Interface swaps in a minibinder against a Flavobacteriaceae DUF4303 domain-containing protein

The binder covers a surface of the DUF4303 domain-containing protein where strands and loops form a largely hydrophobic patch, bordered by helices and several acidic side chains. The binder has 72 residues and meets this surface with two helices and their adjoining loops. All structures and outcomes here are computed, reflecting a model's assessment of the interface rather than any measurement of binding.

Target sequence: MNTNFNFEVLKSKIEFAVKTCFKENIQKYGSDICSFALISDDGAMTVVPFTNTKTHLKKMQAQNPEHKDYYEFEPAEWFTSNGANEAFNAICKMVSLEIDNEELDFEYFRNSLFESCVEVLEKLRTEVFFQKELGENLLVQFNILDTDESKDNLIHWTKRLNDSTYVKRYQDYMTQQ

Starting binder sequence: MPSRFFRYLIRRFRRLLREYQRLQKGEEAENFEIDEDEIDPQELFILITLISRPIRRYLMRRGFRRFRRRRR

The predicted pose of the binder on its target:
Amino acid sequence: MNTNFNFEVLKSKIEFAVKTCFKENIQKYGSDICSFALISDDGAMTVVPFTNTKTHLKKMQAQNPEHKDYYEFEPAEWFTSNGANEAFNAICKMVSLEIDNEELDFEYFRNSLFESCVEVLEKLRTEVFFQKELGENLLVQFNILDTDESKDNLIHWTKRLNDSTYVKRYQDYMTQQ
Amino acid sequence: MPSRFFRYLIRRFRRLLREYQRLQKGEEAENFEIDEDEIDPQELFILITLISRPIRRYLMRRGFRRFRRRRR
């Protein structure tokens, strides 16, 4: 286990990257933005932002009316992963370098990375950062690409990041999975 | 130099790329080539998300469950 990896530094970098990314996307898409997420891979080597827009969501739901919840609640299907690209690249390099540490407790590091992402998003939610920038409510999520992560964990993260409106709908979606 | 975990991500990309190409019926599929020595984890992750979309949509339309991850 590498006890020198500093998750407080990591969270500081993630917070800066998230704020920068969201502000850049607000400048480009304005009030069309409806969702923001951080996604990692199963190997805990990445932290990547995804942003959805009302226009993209409505288009995908109109084309796929029997799968509306899939397009709303799966960030890998969202409109763009652009924003704060250099900042997120630096985070991914920092994290992937630590993964190469042969003394690493992988499961501890993986859980700590995911918790760090959720804690940053939760902090920004509590500070009303997203809602002040956007002017309305939105979906905020953390997810893992190609996940067989427990539904309880995914629902728990969504509960920490959203009000009851989104949480109820997300729980219904995850139950149907 | 690439880590065992990074090589796992590359293998997953190659597997997904083959599935993507099958669903796109050969030559109409976009050809995604990577340089394992130059590509970084963020770029590879984004490519994986792009090529996995047709695969996820195909499985979704047929009612299959989501992919299970493999243990590392």
């Amino acid at each position: 286990m590498n006890t020198n990896f500093n998750f407080e530094v990591l969270k500081s970098k993630i917070e800066f990257a998230v704020k920068t990314c969201f502000k850049e996307n607000i400048q480009k898409y304005g009030s069309d933005i409806c969702s923001f997420a951080l996604i990692s891979d199963d190997g805990a080597m990445t932290v990547v932002p995804f942003t959805n827009t009302k226009t993209h969501l409505k288009k995908m739901q109109a084309q796929n009316p029997e799968h509306k919840d899939y397009y709303e609640f799966e960030p890998a299907e969202w409109f763009t992963s652009n924003g704060a690209n250099e900042a997120f690249n630096a985070i991914c390099k920092m994290v992937s370098l630590e993964i190469d540490n042969e003394e690493l407790d992988f499961e501890y590091f993986r859980n700590s990375l995911f918790e760090s992402c959720v804690e940053v998003l939760e902090k920004l939610r509590t500070e009303v950062f997203f809602q002040k920038e956007l002017g309305e409510n939105l979906l905020v999520q953390f997810n893992i690409l190609d996940t067989d992560e427990s539904k309880d964990n995914l629902i728990h993260w969504t509960k920490r990041l959203n009000d009851s409106t989104y949480v109820k709908r997300y729980q219904d979606y995850m139950t149907q999975q | 130099m690439p880590s065992r975990f990074f090589r796992y991500l590359i293998r997953r990309f190659r597997r997904l790329l083959r599935e993507y190409q099958r669903l796109q019926k050969g030559e109409e599929a976009e050809n995604f080539e990577i340089d394992e020595d130059e590509i970084d984890p963020q770029e590879l992750f984004i490519l994986i998300t792009l090529i996995s979309r047709p695969i996820r949509r195909y499985l979704m339309r047929r009612g299959f469950r989501r992919f299970r991850r493999r243990r590392r």

At the start, the binder's second helix lays F45 and T49 on the hydrophobic patch and extends R53 and R57 toward target E77, while its first helix covers target M45. Each candidate is made from the incumbent, the best design so far, and compared with it. Swaps always refer to binder residues.

1. F45→Q + R57→Y is expected to hurt binding severely. In the incumbent, binder F45 nestles among target I39, S40, D41, T46, V48 and L145, and binder R57 forms a salt bridge with target E77. The candidate cannot be placed reliably on the target. Losing either the hydrophobic ring or the charge pair could account for this, and the starting design stays.

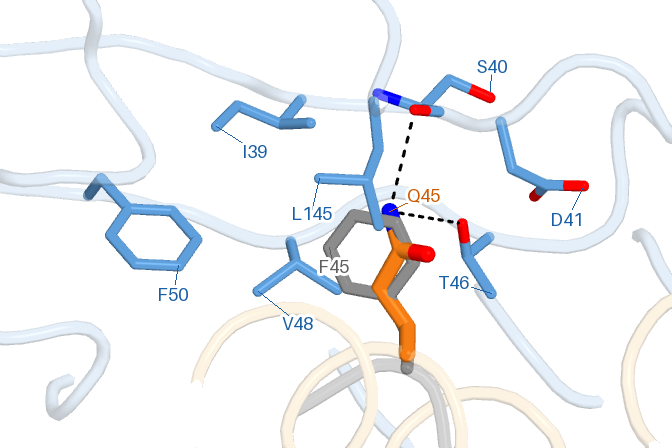
The F45→Q swap beside target I39, V48, F50 and L145, with the old side chain in gray, the new one in orange and target residues in blue. Only one of the repeated predictions is pictured each time, with dashes for its possible hydrogen bonds; the discussion ignores those that don't recur across predictions.

2. The pair I46→H + R72→I is expected to hurt and is dropped. In the second helix, binder I46 only grazes target V48 and S81, whereas histidine hydrogen-bonds to S81. The binder's last residue has no lasting contact in either form. Elsewhere, binder R56 gains a salt bridge with target D146, and binder Q42 leaves target F88. The new bonds may not repay the cost of a polar ring beside the hydrophobic patch.

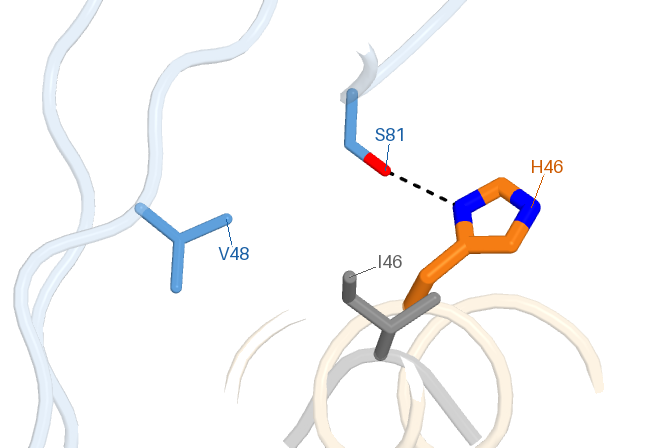
The I46→H swap with target V48 and S81.

3. Together, Y8→L + M60→I + F67→P are expected to help, and all three are carried forward. Late in the second helix, binder M60 lies against target H67, Y70 and Y71; isoleucine keeps the first two and adds a backbone hydrogen bond to H67. Binder position 8 has no stable contact before or after, and proline gives up the tail's faint contact with target D146 and T147. Binder F6 now meets target M45, and binder R56 pairs with target D146. The gain may come from a small resettling of both helices.

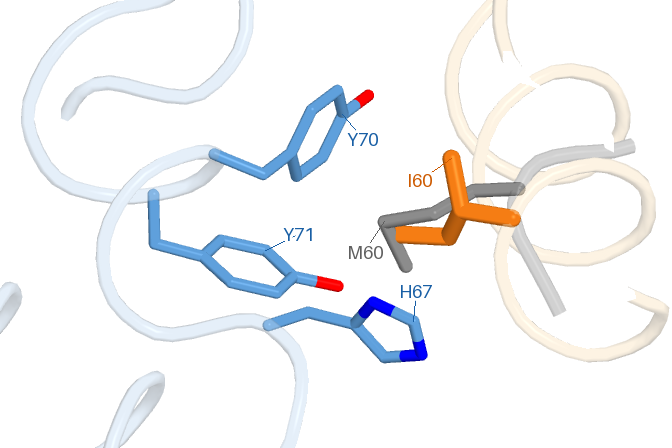
The M60→I swap with target H67, Y70 and Y71.

4. Q42→F + F64→N is expected to help, making this candidate the incumbent. Early in the second helix, binder Q42 hydrogen-bonds to target N89 and touches target C92. Phenylalanine forfeits that bond but spans target V48, N85, F88, N89 and C92, a partly nonpolar site that plausibly suits a ring. In the tail, the new asparagine hydrogen-bonds to target H67, where binder F64 had no regular partner. Binder D40 and R61 reach target K93 and N64, respectively, while binder R65 leaves target Q177. Either swap could supply the benefit.

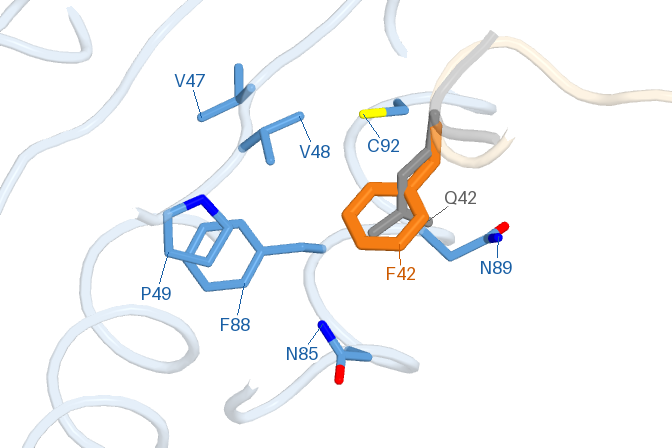
The Q42→F swap with target V48, N85, F88, N89 and C92.

5. I48→V + S52→D is expected to hurt greatly, so the incumbent stands. Both second-helix positions are marginal to the interface: residue 48 skims target L145 in either form, and residue 52 trades a light touch on target D146 for one on L145. Binder N64 loses its hydrogen bond to target H67. These small changes explain little, though the added carboxylate may be repelled by target D146.

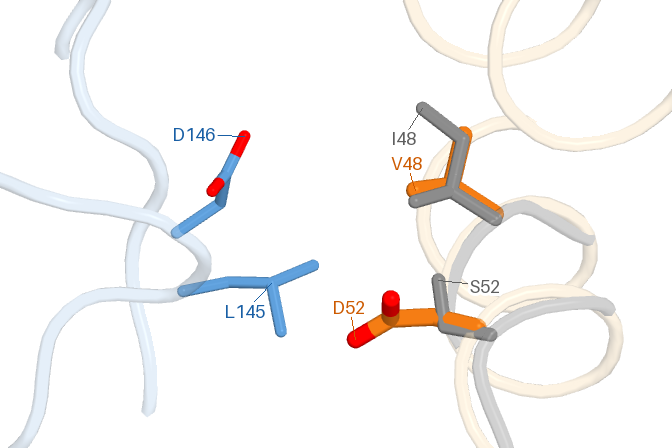
The I48→V and S52→D swaps with target L145 and D146.

6. The combination F45→Y + I46→S + T49→I + R69→N is expected to hurt badly and is discarded. Tyrosine keeps most of the old ring's neighbors and hydrogen-bonds to the backbone of target S40, but loses target F50. Serine retains only a glancing contact with target V48. Isoleucine extends binder position 49 from target F50 to A76 and L145 as well, and binder position 69 stays unengaged. The bond from binder N64 to target H67 disappears. Hydroxyl groups may be costly on this patch, but four simultaneous swaps leave the cause open.

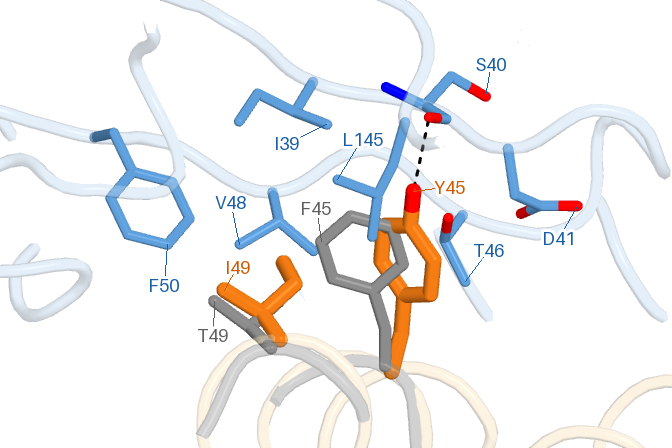
The F45→Y and T49→I swaps with target I39, S40, V48, F50 and L145.

7. With F5→L + R66→S, little change in binding is expected, and neither swap is kept. Leucine in the first helix touches the same target residues as phenylalanine: M45, I99 and F106. Serine in the tail gives up arginine's salt bridge with target E74 and its contact with target Q177. Unless the effects cancel, position 5 does not need a ring and this salt bridge contributes little.

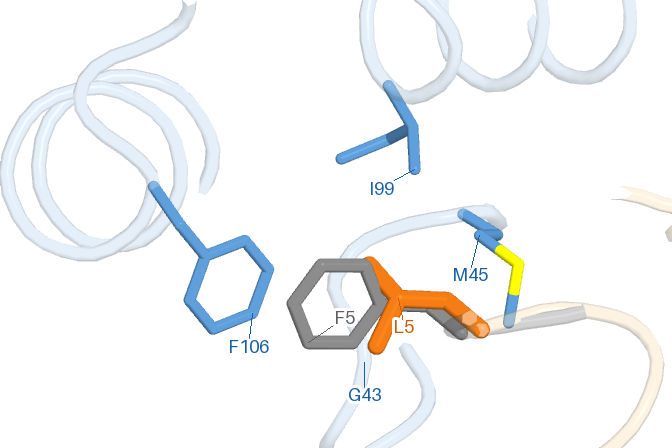
The F5→L swap with target M45, I99 and F106.

8. R12→I + R69→I is expected to hurt substantially and is set aside. Isoleucine at position 12 removes the first helix's salt bridge with target D146, which instead meets binder I69 through packing and a backbone hydrogen bond. Binder I46, R65 and R66 gain contacts, but binder F5 leaves target I99 and F106, and binder L9 leaves target M45. The first helix appears to loosen, and the additions elsewhere seem not to compensate.

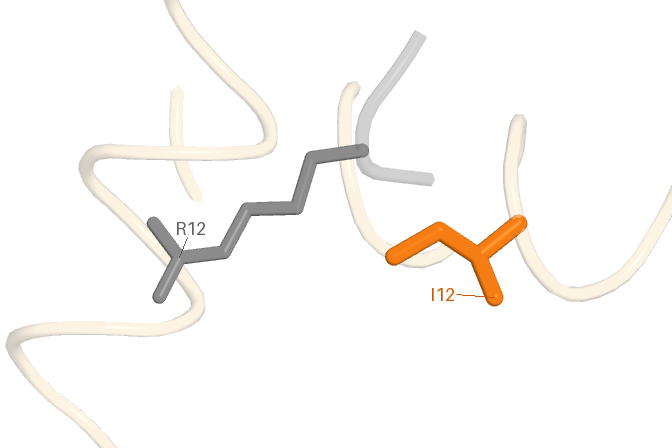
The R12→I swap, with the old binder laid onto the new pose and no target residue near enough to draw.

9. The swaps R12→K + T49→I are expected to help, and both enter the incumbent. Lysine preserves the salt bridge with target D146 and also rests against that residue. Binder T49 touches only target F50, while the larger, nonpolar isoleucine also reaches I39, A76 and L145. Binder I46 settles onto target V48 and binder R56 pairs with target E74, although binder F45 loses target F50. Fuller coverage of the patch is a likely reason, which suggests that candidate 6 suffers from its other swaps or their combination.

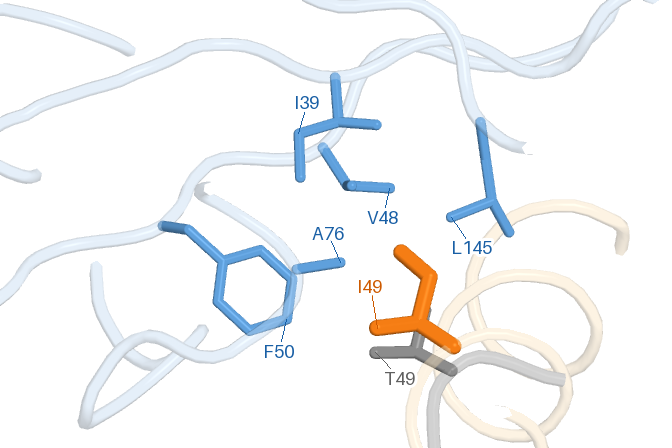
The T49→I swap with target I39, V48, F50, A76 and L145.

10. F5→W + R66→N is expected to make no real difference, and the incumbent remains. Tryptophan occupies the same site as phenylalanine, against target M45, I99 and F106. Asparagine firms up a slight tail contact with target Q177, and binder P41 gains target S96. The larger ring finds no new partner, which may explain the level result.

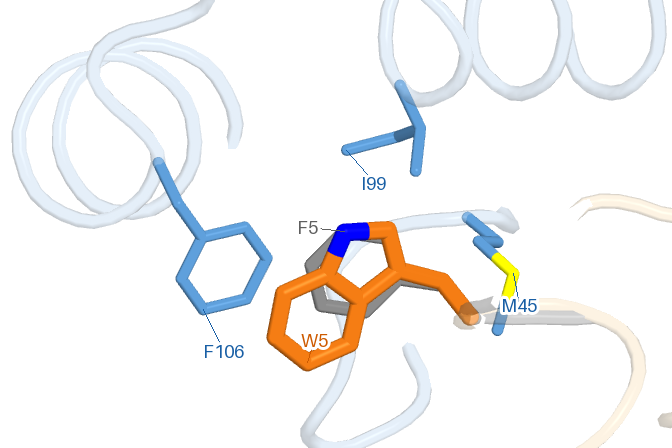
The F5→W swap with target M45, I99 and F106.

11. For F5→W + R65→K, binding is expected to stay about the same, so neither is adopted. Tryptophan again keeps target M45, I99 and F106, while lysine drops the tail's fleeting contact with target Q177. Taken with candidates 7 and 10, this suggests that binder position 5 accepts hydrophobic side chains of several sizes.

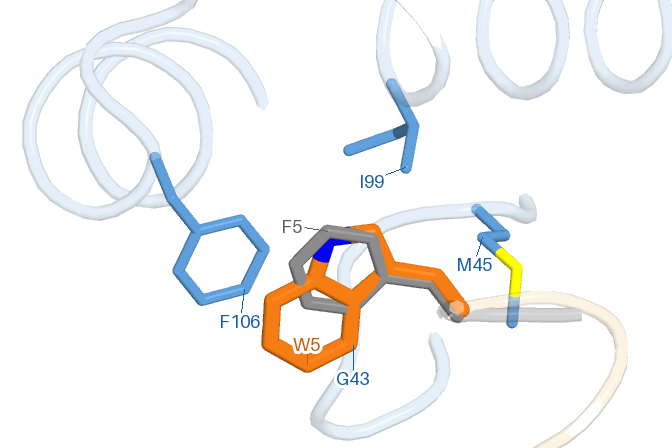
The F5→W swap with target G43, M45, I99 and F106.

12. I55→A + R66→N + R69→K is expected to hurt sharply and goes no further. Of these positions, one in the second helix and two in the tail, only binder R66 even brushes the target, at Q177, and none of the replacements holds a contact. Yet the pose shifts: binder S3 loses its hydrogen bond to target D100, and binder I49 loses target I39. Direct contacts do not explain the shift; binder I55 may support the binder's own fold.

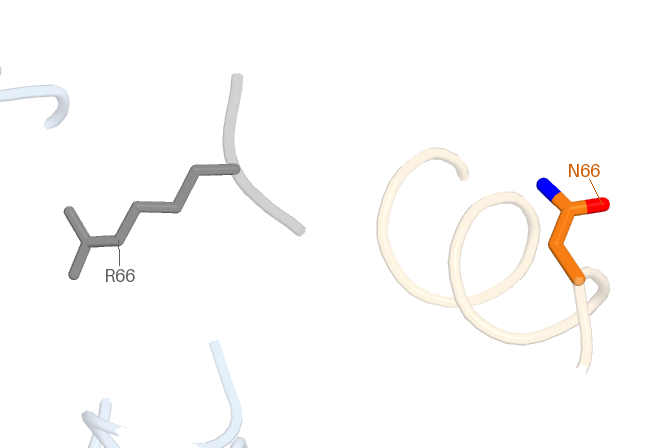
The R66→N swap, with the old binder laid onto the new pose and no target residue within drawing distance.

13. In combination, L9→V + P41→E + F42→H + I60→A are expected to hurt severely, leaving the incumbent in place. Beforehand, binder L9 touches target M45, binder P41 lies lightly by target C92 and S96, binder F42 fills the site around target F88, and binder I60 meets target H67 and Y70. Afterward, no dependable bound arrangement emerges. Each swap shrinks a nonpolar side chain or makes it polar, so several parts of the interface may weaken at once.

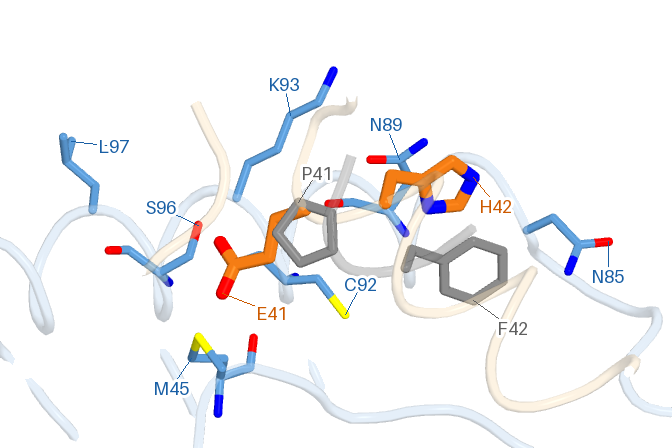
The F42→H and P41→E swaps, with the candidate laid onto the earlier design's pose beside target M45, N85, N89, C92 and S96.

14. S3→P + F5→W + D40→T + R66→N is expected to help, and all four are carried forward. Proline in the opening loop surrenders serine's hydrogen bond to target D100, but binder R4 now makes a backbone hydrogen bond there and leans on target I99. Tryptophan keeps target M45, exchanging I99 and F106 for S96, and binder L8 joins it on M45. Just before the second helix, threonine keeps the hydrogen bond to target N89 and rests on that residue instead of target K93. Binder position 66 still only skims target Q177. Binder K12 loses its salt bridge with target D146, so that pair seems dispensable in this arrangement. Because F5→W + R66→N is neutral in candidate 10, the gain probably requires S3→P, D40→T or both.

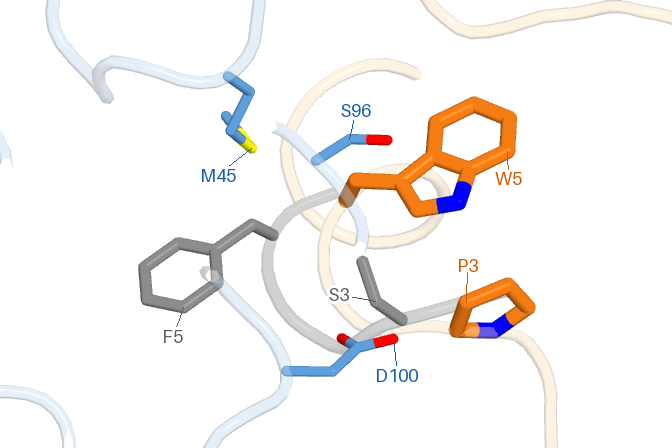
The F5→W and S3→P swaps with target M45, S96 and D100, the old binder laid onto the new pose.

15. F45→K + R53→W is expected to hurt greatly and is not retained. In the incumbent, binder F45 sits in the hydrophobic patch, while binder R53 hydrogen-bonds to the backbone of target A76 and W78 and lies along target E77. The candidate has no trustworthy placement. Lysine would bring a charge into nonpolar surroundings, and tryptophan lacks arginine's multiple hydrogen-bond donors, so either could be responsible.

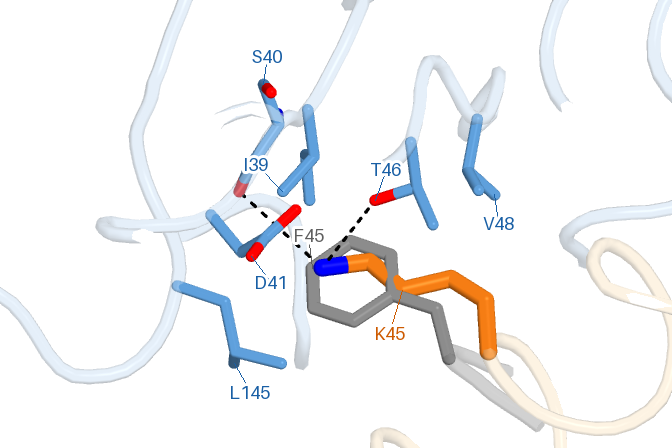
The F45→K swap with target I39, S40, D41, T46, V48 and L145.

16. I10→L + R62→K is expected neither to help nor to hurt, and the incumbent is unchanged. These positions, in the first and second helix respectively, form no persistent contact with the target before or after. Both swaps conserve side-chain character, which probably explains the tolerance.

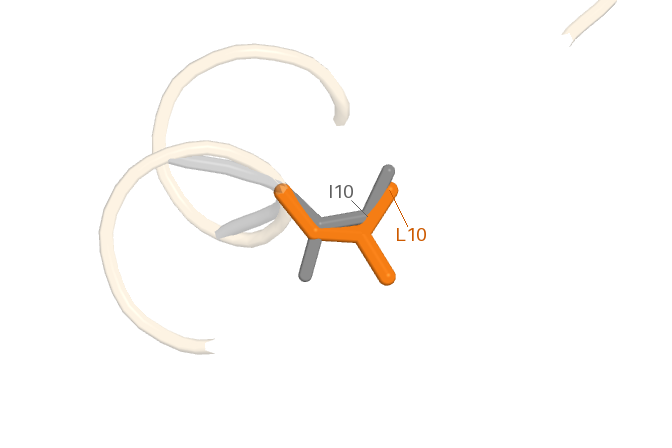
The I10→L swap, with no target residue close enough to show.

The best design overall is candidate 14, which has a confidently modelled interface and is predicted to bind far better than the start. It carries S3→P + F5→W + Y8→L + R12→K + D40→T + Q42→F + T49→I + M60→I + F64→N + R66→N + F67→P.

Final binder sequence: MPPRWFRLLIRKFRRLLREYQRLQKGEEAENFEIDEDEITPFELFILIILISRPIRRYLIRRGNRNPRRRRR

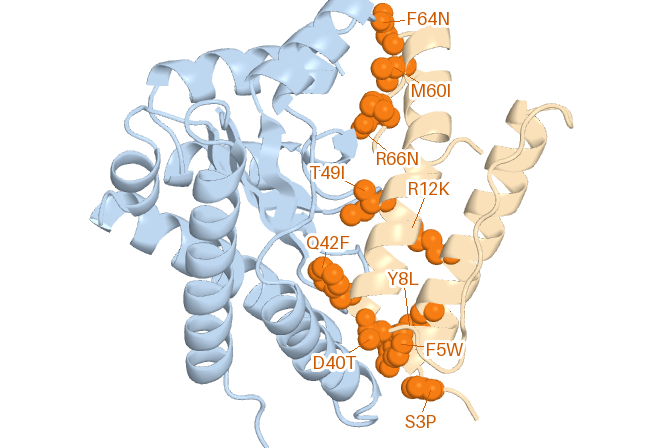
The whole final complex, with the target in pale blue, the binder in pale orange and side chains that differ from the start as orange spheres.

The predictions favor a binder whose second helix presents a continuous hydrophobic face, although no swap is tested alone. That face has phenylalanine at 42 against target F88 and C92, phenylalanine at 45 among target I39, V48 and L145, and isoleucines at 46 and 49 over target F50. Farther along, they favor arginines: binder R53 bonds to the backbone of target A76 and W78, binder R56 pairs with target E74 and D146, and binder R57 pairs with target E77. Binder T40 hydrogen-bonds to target N89 at one end of the helix, and binder I60 covers target H67 and Y70 at the other. On the first helix, the favored arrangement gathers hydrophobic residues at 5, 8 and 9 around target M45, with latitude in size at 5.

The predictions disfavor candidates that put polar or charged groups at binder positions 45 and 46, add acidic residues at 41 or 52, shrink the side chains at 9, 55 or 60, or remove the positive charge at 12, 53 or 57. Extra hydrogen bonds and tail contacts do not appear to make up for a disturbed hydrophobic face.